# Side-chain chemistry at an antibody interface with a Solibacillus ATP-binding protein

This site mixes hydrophobic side chains with glutamines and charged residues across several helices and adjoining loops. A binder must cover the nonpolar surface without stranding polar groups away from water or a hydrogen-bond partner. The target is an ATP-binding protein from Solibacillus, possibly a single domain of it, and the binder is an antibody Fv.

Target sequence: MKRMVLFTIGPTHSGKSSFARKLEQELEQVVVLDQDLQAEFLNAHYEKLVPQTGPNLLKFMLSETLLRYAIEKTAYHLILCNSNIYLAPRQQLLERFFPSEQFVRVFVYFDVPEATLLARIEQTLRDTKLFRDPNFTYEELLQSQLPQIDPPFSDEADYLLTVNGMTNFKQLIEEINEIIQKECSL

Starting Fv: VH: EVKLEESGGGLVQPGGSMKLSCVASGIKLSNYIISWVRQSPEKGLEWVAEINLRINGYATHYAASVKGRFTISRDDSKSSVYLQMNNLRPEDTGIYYCTTEPFERYIFEYWGQGTSLTVSS VL: DIVLTQSPASLAVSLGQRATISCRASESLYFFNLDSRNWFQQRPGQPPKLLIYAAKYLYSGVPARFSGSGSGTDFSLNIHPMEEDDTAMYFCQQSLSYPYTFGGGTKLEIK

Folding the sequences together gives this model.
């Protein structure tokens, strides 16, 4: 029996986390792995261990440990809820952890117009616990991400679902469930 | 076209000071972590200093050999990075490159042509 | 400090043949999707240029005759077929942990 792995792909405020939470709530066999929650947890509770500069190595070490447990010790379908906007990191995750013999690979690409993202930032009271500088803004994060996005191409995964700012999550979740039923059941 | 142009190198006596500049065009420098990397025949390529993005508080980091003597700074409004070098030693002689790293990519992507520093009596 | 041990220090390769340059890191350079195993080319009189990032991914504009591979703490750069323009210094590099470090370099030339 194959399992599903699903990557959310998109910049900040594109709707990735809201979608992932909704999917986990509606599908009992799904678990979300979200690096932003790990970063927030470390910054809030283990700030002495968080590197002041350079890559947040502890976050990546914890992310690998959690993922290996989920793969090796459970049968859940997995959602990797991160920006995933860079090509090499996406490909390395697929290659290292998600062989096509064991996983149906699904990408959900949040292709949301910049103006919509900026409007969402203005209306959102999302805290900055994931940032190492609390004065840093989500507009600044968005500006750093947009020029660096590697949009997914259709053959990177078994399925590529593209979402804009007006997409109904209920319909998207129904599509995901259909993929699970088709590819991951007998 | 992305372009990084270093300037400010030259000949200086041991114990002297020098300030290097790097001016970027074709990119929004505020989106990049910036490092100075130097090169000499004896030591090869050697990372010297870094200044981070605002998301990481503009944090700076230095190689042990230059800590306390060198200060990296940036002025994103002028698309510029600086390296103030004090108490220079002959071992600081080399070609100094500025280089940029995109946020969360962990690569030295763009490089300038370098500026030469010679510390000699 | 993460030490990058590069070998060989010098390599002469006939036109059209395969060049292989090796790098060994003193500790792991990747966790999850963080991979800072990089290769640079430096032609005479030029700054370093990024060739390969994350062990095996070609940077934009790099010819397909360059390839990278790696397992554990070992990673390598391959050039096949060797061309005259590939005469240069080659450096492995890591940006995982301060201080960021380079290998000692490999001088590659036509035999």
């Amino acid at each position: 029996m194959k399992r599903m792995v699903l990557f959310t792909i998109g910049p900040t405020h594109s709707g990735k986390s809201s979608f992932a939470r909704k999917l986990e709530q509606e599908l009992e066999q799904v678990v979300v792995l979200d690096q932003d929650l790990q970063a927030e947890f470390l910054n809030a509770h283990y700030e002495k261990l968080v590197p002041q500069t350079g890559p947040n190595l502890l976050k990546f070490m914890l992310s690998e440990t959690l993922l290996r447990y989920a793969i090796e010790k459970t049968a859940y379908h997995l959602i990797l809820c991160n920006s995933n906007i860079y090509l090499a990191p996406r490909q390395q995750l697929l290659e290292r952890f998600f062989p096509s013999e064991q996983f149906v690979r699904v990408f959900v690409y949040f292709d949301v117009p910049e103006a919509t993202l900026l409007a969402r930032i203005e209306q959102t009271l999302r805290d900055t616990k994931l940032f190492r500088d609390p004065n840093f803004t989500y507009e600044e994060l968005l500006q750093s991400q947009l020029p660096q996005i590697d949009p997914p191409f259709s053959d990177e995964a078994d399925y590529l679902l593209t979402v804009n700012g007006m997409t109904n999550f209920k319909q998207l979740i129904e599509e995901i469930n259909e993929i699970i039923q088709k590819e991951c059941s007998l | 076209e992305v372009k990084l142009e270093e300037s400010g190198g030259g000949l200086v006596q041991p114990g002297g000071s020098m300030k290097l500049s790097c001016v970027a065009s074709g990119i929004k420098l505020s989106n990049y972590i910036i490092s100075w990397v130097r090169q000499s025949p004896e030591k090869g390529l050697e990372w010297v200093a870094e200044i981070n993005l605002r998301i990481n508080g503009y944090a700076t980091h230095y190689a042990a050999s230059v800590k306390g003597r060198f200060t990296i700074s940036r002025d994103d409004s002028k698309s510029s990075v600086y390296l103030q070098m004090n108490n220079l030693r002959p071992e600081d002689t080399g070609i100094y490159y500025c280089t940029t790293e995109p946020f969360e990519r962990y690569i030295f992507e763009y490089w300038g042509q370098g500026t030469s520093l010679t510390v000699s009596s | 400090d993460i030490v990058l041990t590069q070998s060989p220090a010098s390599l002469a390769v006939s036109l059209g043949q395969r060049a292989t340059i090796s790098c060994r890191a003193s500790e792991s350079l990747y966790f999850f999707n963080l991979d800072s195993r990089n290769w640079f080319q430096q032609r005479p009189g030029q700054p370093p240029k990024l060739l390969i990032y994350a062990a095996k991914y070609l940077y934009s504009g790099v010819p397909a005759r360059f390839s990278g591979s790696g397992s554990g703490t070992d990673f390598s750069l391959n050039i096949h077929p060797m061309e005259e323009d590939d005469t240069a210094m080659y450096f492995c590099q890591q940006s995982l942990s301060y201080p960021y470090t380079f290998g000692g370099g490999t001088k590659l030339e036509i035999k």

All structures and effects described here are computed predictions, not measurements. H: and L: mark the binder's heavy and light chains, and unprefixed residues belong to the target. Numbering is sequential along each chain. Each design is built on and compared with the baseline, the best design up to that point.

## CDR-H3, CDR-L1 and CDR-H1

Design 1 is H:p.Glu104Ile/L:p.Phe31Val. H:Glu104 grazes Tyr86, while L:Phe31 lies against Leu57, Phe60 and Met61. Once the pair is introduced, the predicted interaction weakens sharply, and the baseline stays. No reliable pose emerges. Valine may be too short to cover that hydrophobic patch, although the lost glutamate could also matter.

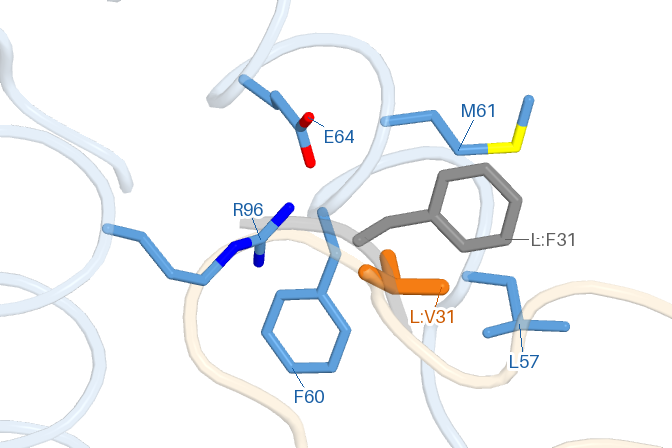
L:p.Phe31Val near Leu57, Phe60 and Met61, with the old side chain gray, the new one orange and target residues blue. Dashes in these pictures mark polar contacts in a single prediction; a bond that most other predictions lack is treated as absent in the text.

Design 2 is H:p.Lys28Asn/H:p.Arg105His. H:Lys28 has no persistent target contact; H:Arg105 rests on Tyr86 and forms a salt bridge with Asp150. This variant is dropped, being predicted to bind worse. H:Asn28 also stays clear of the target, and H:His105 keeps Tyr86 but loses the salt bridge. That loss is a plausible cause, though the substitutions are not separated.

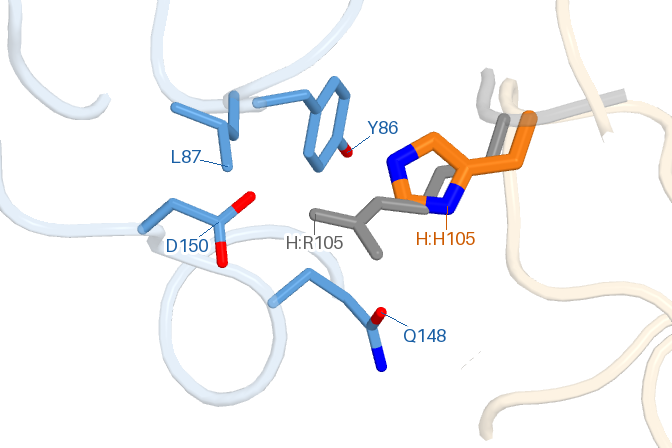
H:p.Arg105His with Tyr86, Gln148 and Asp150.

Design 3, H:p.Asn31Ile, replaces a residue that touches Ser144. On this prediction, binding would be stronger, and the design becomes the baseline. H:Ile31 meets both Gln143 and Ser144, and H:Ile55 gains contact with Thr137. Isoleucine probably covers the carbon portions of these polar residues without the cost of desolvating an amide.

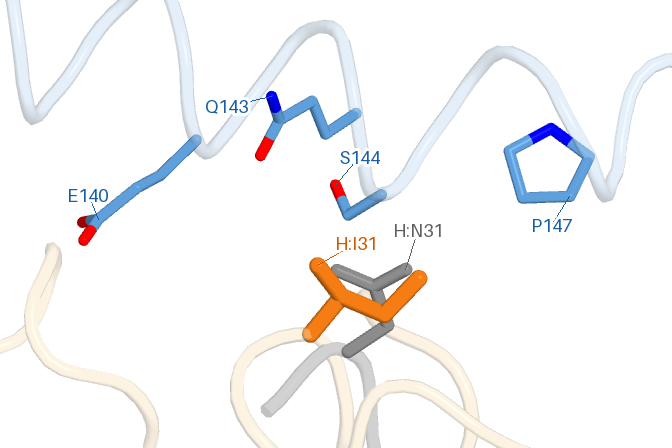
H:p.Asn31Ile beside Glu140, Gln143, Ser144 and Pro147.

## The Thr53–Pro55 loop and the Gln92 helix

Design 4 is H:p.Tyr106Trp/L:p.Tyr57Phe. H:Tyr106 sits against Pro55, and L:Tyr57 against Ala88, Gln91 and Gln92. The pair likely leaves complex formation about the same and is not retained. Both new rings keep these partners, and H:Arg105 bridges to Asp150. Aromatic packing appears sufficient here, without either hydroxyl.

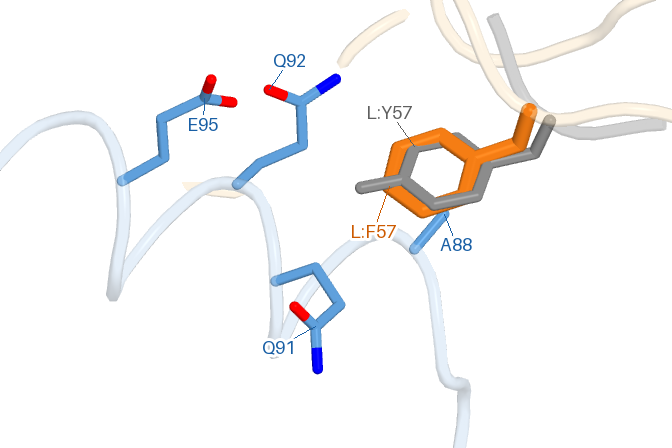
L:p.Tyr57Phe against Ala88, Gln91 and Gln92.

Design 5 is H:p.Asn52Tyr/H:p.Arg105His. H:Asn52 only brushes Thr53; in this baseline, H:Arg105 contacts Tyr86 and hydrogen-bonds to Gln148. The substitutions have little effect on predicted binding and are set aside. H:Tyr52 meets Thr53 and bonds to the Gly54 backbone, while H:His105 touches Tyr86 and Gln148. H:Glu104 gains a hydrogen bond to Tyr86 as H:Phe103 loses one, and H:Ile31 leaves Gln143. Gains and losses may cancel.

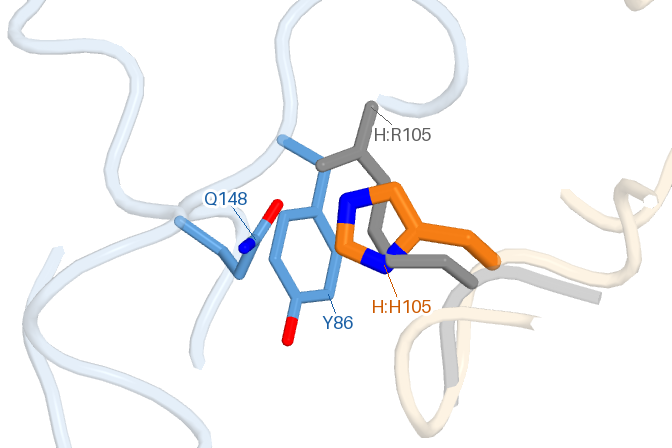
H:p.Arg105His with Tyr86 and Gln148.

Design 6 is L:p.Asp35Glu/L:p.Tyr100Arg. L:Asp35 hydrogen-bonds to Gln92, and L:Tyr100 skims Gly54 and Pro55. Estimated affinity is close to that of the baseline, which stands. L:Glu35 touches Gln92 without the hydrogen bond, and L:Arg100 finds no lasting partner. The bond may be dispensable, or offset by changes such as L:Phe32 reaching Phe97.

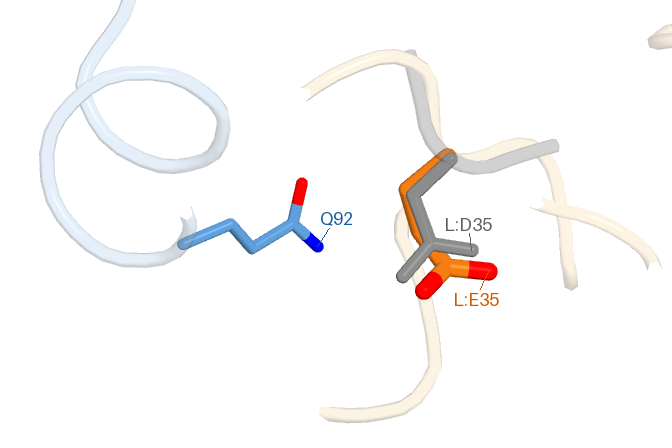
L:p.Asp35Glu next to Gln92.

Design 7 is H:p.Asn52Gln/H:p.Tyr106Gln/L:p.Tyr98Phe. H:Asn52 grazes Thr53, H:Tyr106 covers Pro55, and L:Tyr98 both contacts and hydrogen-bonds to Thr53 and the Gly54 backbone. With these introduced, the modelled interaction persists largely unaltered, so none is kept. The glutamines retain their predecessors' contacts, while L:Phe98 only rests on Thr53. A new hydrogen bond from H:Glu50 to Thr53 may compensate for the missing hydroxyl.

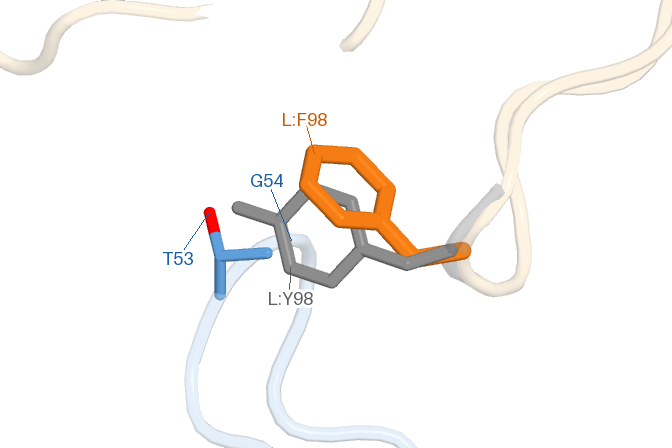
L:p.Tyr98Phe at Thr53 and Gly54.

## The Phe60 pocket and the Glu140 helix

Design 8 is H:p.Arg105Gly/L:p.Phe32Asp/L:p.Ser95Trp. H:Arg105 engages Tyr86 and Gln148, and L:Ser95 lies at the edge of Pro55. L:Phe32 nestles among Gln35, Phe60, Ser63, Glu64, Leu67 and Leu93, its backbone bonded to Glu64. The variant is dropped, with far worse predicted binding and no dependable pose. A carboxylate in a largely hydrophobic pocket beside Glu64 should be costly, although the flexible glycine and bulky tryptophan may contribute.

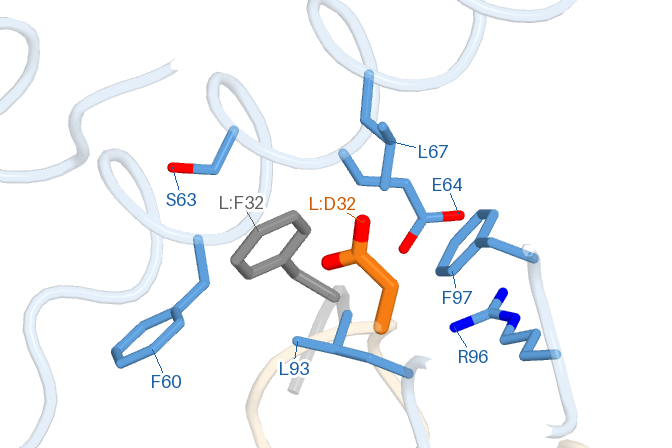
L:p.Phe32Asp laid onto the earlier design's pose, among Phe60, Glu64, Leu67 and Leu93.

Design 9 is H:p.Glu109Arg/L:p.Phe32Tyr. H:Glu109 makes marginal contact with Gln148, and L:Phe32 fills the pocket just described. On this prediction, binding would be weaker, so the baseline holds. L:Tyr32 keeps most pocket contacts and adds a backbone bond to Arg96, but loses Gln35. H:Arg109 takes over the Gln148 hydrogen bond from H:Arg105, which bridges to Asp150. The pocket may resist an added polar group, or the neighboring arginines may compete.

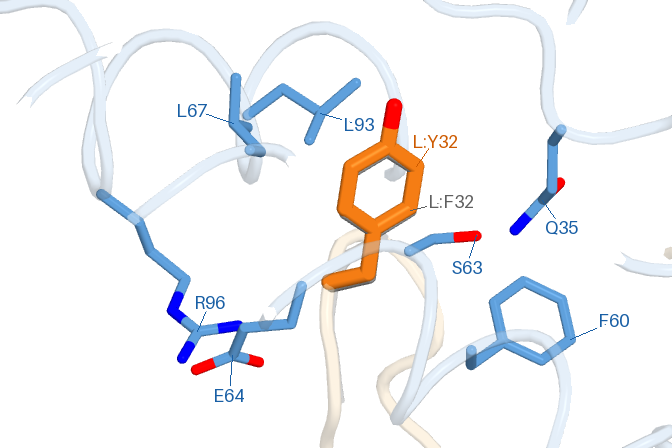
L:p.Phe32Tyr among Gln35, Phe60, Glu64, Leu67 and Leu93.

Design 10 is H:p.Ile55Met/L:p.Tyr98Leu. H:Ile55 lies on Thr137, Glu140 and Leu141, while L:Tyr98 hydrogen-bonds to Thr53 and Gly54. The pair likely favors complex formation and becomes the baseline. H:Met55 touches Glu140 and Leu141, L:Leu98 touches Thr53, and H:His61 also meets Thr53. These contacts do not explain the gain, though they suggest again that the tyrosine's hydrogen bonds are expendable.

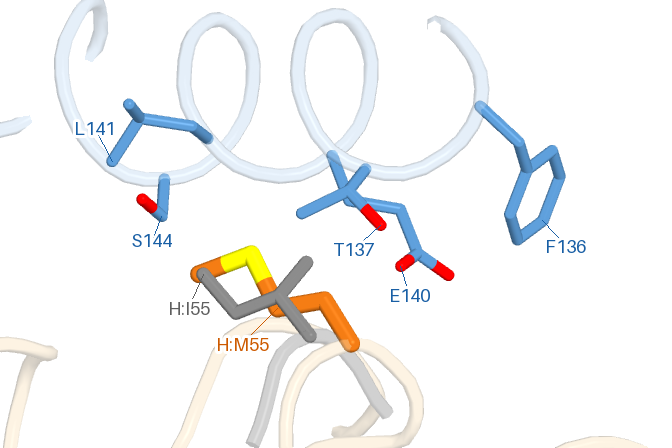
H:p.Ile55Met beside Thr137, Glu140 and Leu141.

Design 11 is L:p.Tyr30Leu/L:p.Phe31Tyr. L:Tyr30 leans on Arg96, and L:Phe31 on Leu57, Phe60 and Met61. The pair improves predicted binding and is carried forward. L:Leu30 keeps Arg96, L:Tyr31 keeps Leu57 and Met61, and L:Tyr57 gains Leu87. The loop may settle more comfortably while preserving a large side chain on the hydrophobic patch, but neither substitution can be credited alone.

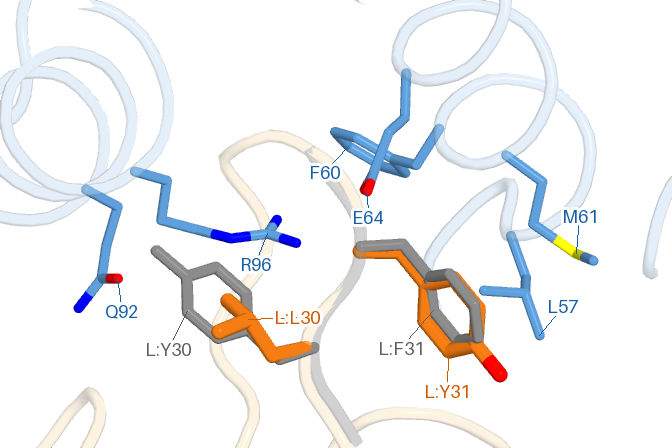
L:p.Tyr30Leu/L:p.Phe31Tyr with Leu57, Phe60, Met61 and Arg96.

Design 12 is H:p.Met55Leu/L:p.Tyr31Met. H:Met55 now contacts Thr137, Glu140 and Leu141, with a backbone bond to Glu140; L:Tyr31 covers Leu57 and Met61. Affinity is estimated to be near that of the baseline, which remains. H:Leu55 touches Phe131 and Glu140, and L:Met31 spans Leu57, Phe60, Met61 and Glu64. Reach and hydrophobicity may matter more than aromaticity at L:31, consistent with the valine result.

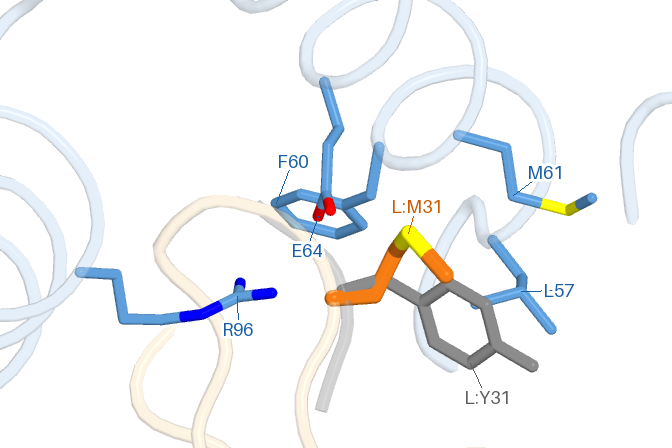
L:p.Tyr31Met against Leu57, Phe60, Met61 and Glu64.

## CDR-L3 and the heavy-chain loops

Design 13 is H:p.Arg105His/L:p.Leu96Glu/L:p.Leu98Gly. H:Arg105 engages Tyr86 and Gln148, L:Leu96 touches Leu57, and L:Leu98 touches Thr53. Once these are introduced, the predicted interaction is essentially unchanged, and they are not adopted. H:His105 keeps Tyr86, L:Glu96 keeps Leu57, and L:Gly98 scarcely reaches Thr53. A new bond from H:His61 to the Gln52 backbone may compensate. Histidine at H:105 thus appears tolerated in baselines where arginine bonds to Gln148 instead of Asp150.

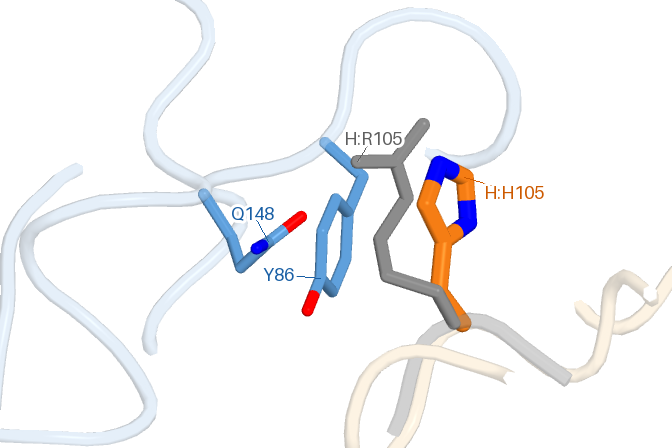
H:p.Arg105His alongside Tyr86 and Gln148.

Design 14 is H:p.Gly57Asn/H:p.Phe103Tyr/L:p.Ser36Gly. H:Phe103 rests on Leu141 and bonds through its backbone to Tyr86; the other two residues lack stable target contacts. This variant is predicted to bind better and becomes the baseline. H:Tyr103 preserves those contacts and adds Ser144, a polar neighbor suited to a hydroxyl. H:Glu50 gains a hydrogen bond to the Gly54 backbone, and H:Asn52 gains one to Thr53. H:Asn57 and L:Gly36 remain off the target but could alter loop shape, so the credit cannot be assigned.

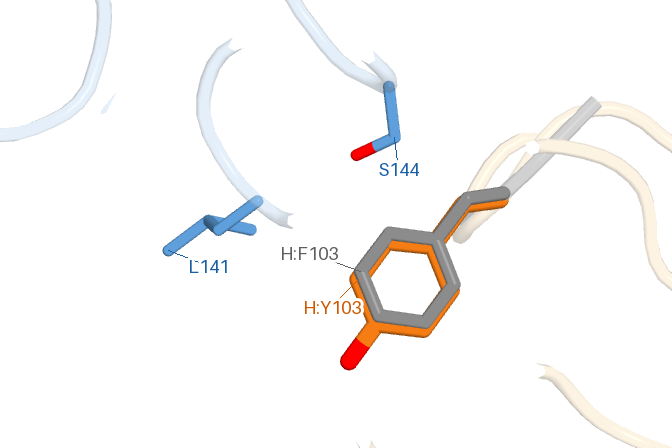
H:p.Phe103Tyr with Leu141 and Ser144.

Design 15 is H:p.Arg54His/L:p.Tyr53Phe. H:Arg54 lies on Phe136 and forms a salt bridge with Glu140, and the framework residue L:Tyr53 touches Ala88. On this prediction, binding would be about the same, so the baseline continues. H:His54 loses Phe136 but hydrogen-bonds to Glu140, L:Phe53 keeps Ala88, and the L:Ala54 backbone bonds to Gln92. A hydrogen-bond donor may be enough for Glu140.

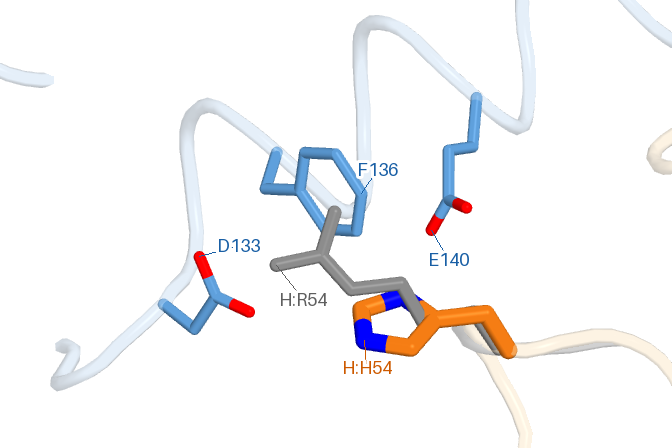
H:p.Arg54His near Asp133, Phe136 and Glu140.

Design 16 is H:p.Ile31Leu/L:p.Asp35Tyr. H:Ile31 covers Gln143 and Ser144, and L:Asp35 contacts and hydrogen-bonds to Gln92. The pair is expected to strongly disfavor complex formation and is discarded. H:Leu31 loses Ser144, while L:Tyr35 keeps both interactions with Gln92. H:Glu50 loses its hold on Thr53 and Gly54. Altered branching or the added ring may shift the Fv, though the local changes hardly account for so large a decline.

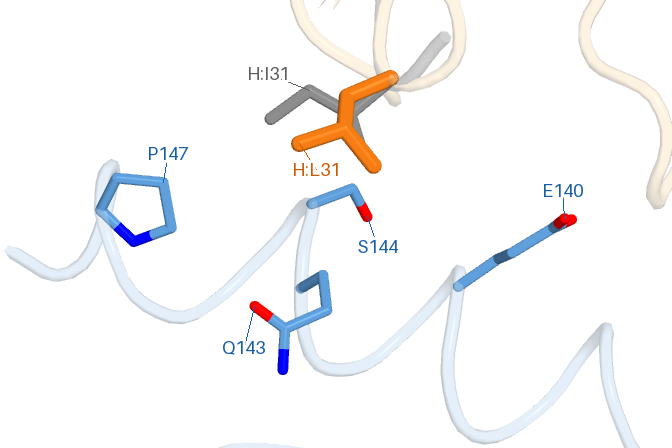
H:p.Ile31Leu beside Glu140, Gln143, Ser144 and Pro147.

Design 17 is H:p.Tyr106Trp/L:p.Ser97Phe. H:Tyr106 sits on Pro55, and L:Ser97 grazes Pro55 and Leu57. The pair weakens predicted binding and is not kept. H:Trp106 contacts Gly54 and Pro55, and L:Phe97 meets Leu57. H:Asn57 gains a bond to Asn135, but H:Glu50 again loses Thr53 and Gly54. Since the tryptophan is tolerated in design 4, the phenylalanine, or both rings together, may crowd this target loop.

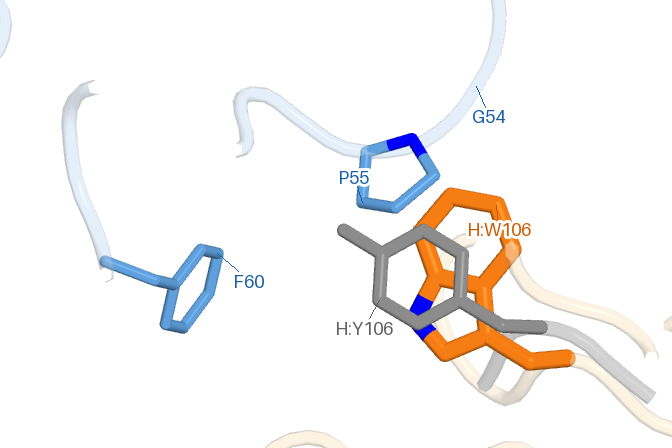
H:p.Tyr106Trp near Gly54, Pro55 and Phe60.

## The assembled interface

Design 14 is the best overall, with a confidently modelled interface and far better predicted binding than the starting Fv. It carries H:p.Asn31Ile/H:p.Ile55Met/H:p.Gly57Asn/H:p.Phe103Tyr and L:p.Tyr30Leu/L:p.Phe31Tyr/L:p.Ser36Gly/L:p.Tyr98Leu. Only H:p.Asn31Ile is tested in isolation.

Final Fv: VH: EVKLEESGGGLVQPGGSMKLSCVASGIKLSIYIISWVRQSPEKGLEWVAEINLRMNNYATHYAASVKGRFTISRDDSKSSVYLQMNNLRPEDTGIYYCTTEPYERYIFEYWGQGTSLTVSS VL: DIVLTQSPASLAVSLGQRATISCRASESLLYFNLDGRNWFQQRPGQPPKLLIYAAKYLYSGVPARFSGSGSGTDFSLNIHPMEEDDTAMYFCQQSLSLPYTFGGGTKLEIK

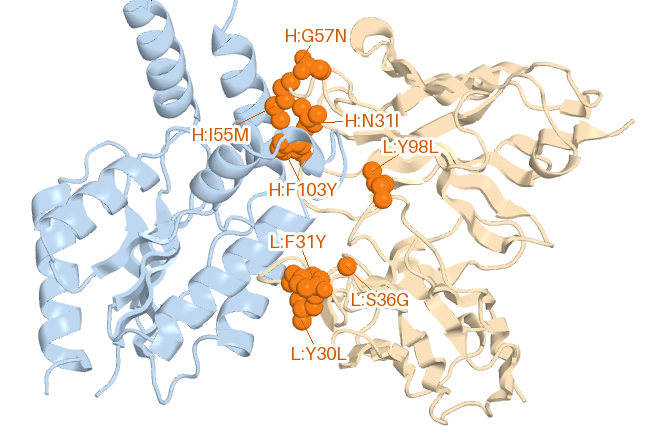
The whole final complex, with the target pale blue, the binder pale orange and side chains that differ from the start as orange spheres.

The predictions favor a hydrophobic core supplied by CDR-L1: phenylalanine at L:32 in the pocket lined by Phe60, Leu67 and Leu93, and a large side chain such as tyrosine or methionine at L:31 over Leu57 and Met61. On the heavy chain, they favor isoleucine at H:31 against Gln143 and Ser144, methionine or leucine at H:55 near Glu140, and an aromatic ring at H:103 on Leu141.

Polar partners complete the modelled interface. H:Glu50 and H:Asn52 hold the Thr53 loop, L:Asp35 meets Gln92, and arginine or histidine serves at H:54 and, depending on context, H:105. Tyrosine hydroxyls at L:53, L:57 and L:98 appear optional.

The predictions argue against a short side chain at L:31, added polarity at L:32, and new bulky rings at L:35 or L:97, particularly when H:Glu50 loses its contacts. Each of these cautions is an inference from designs with several substitutions.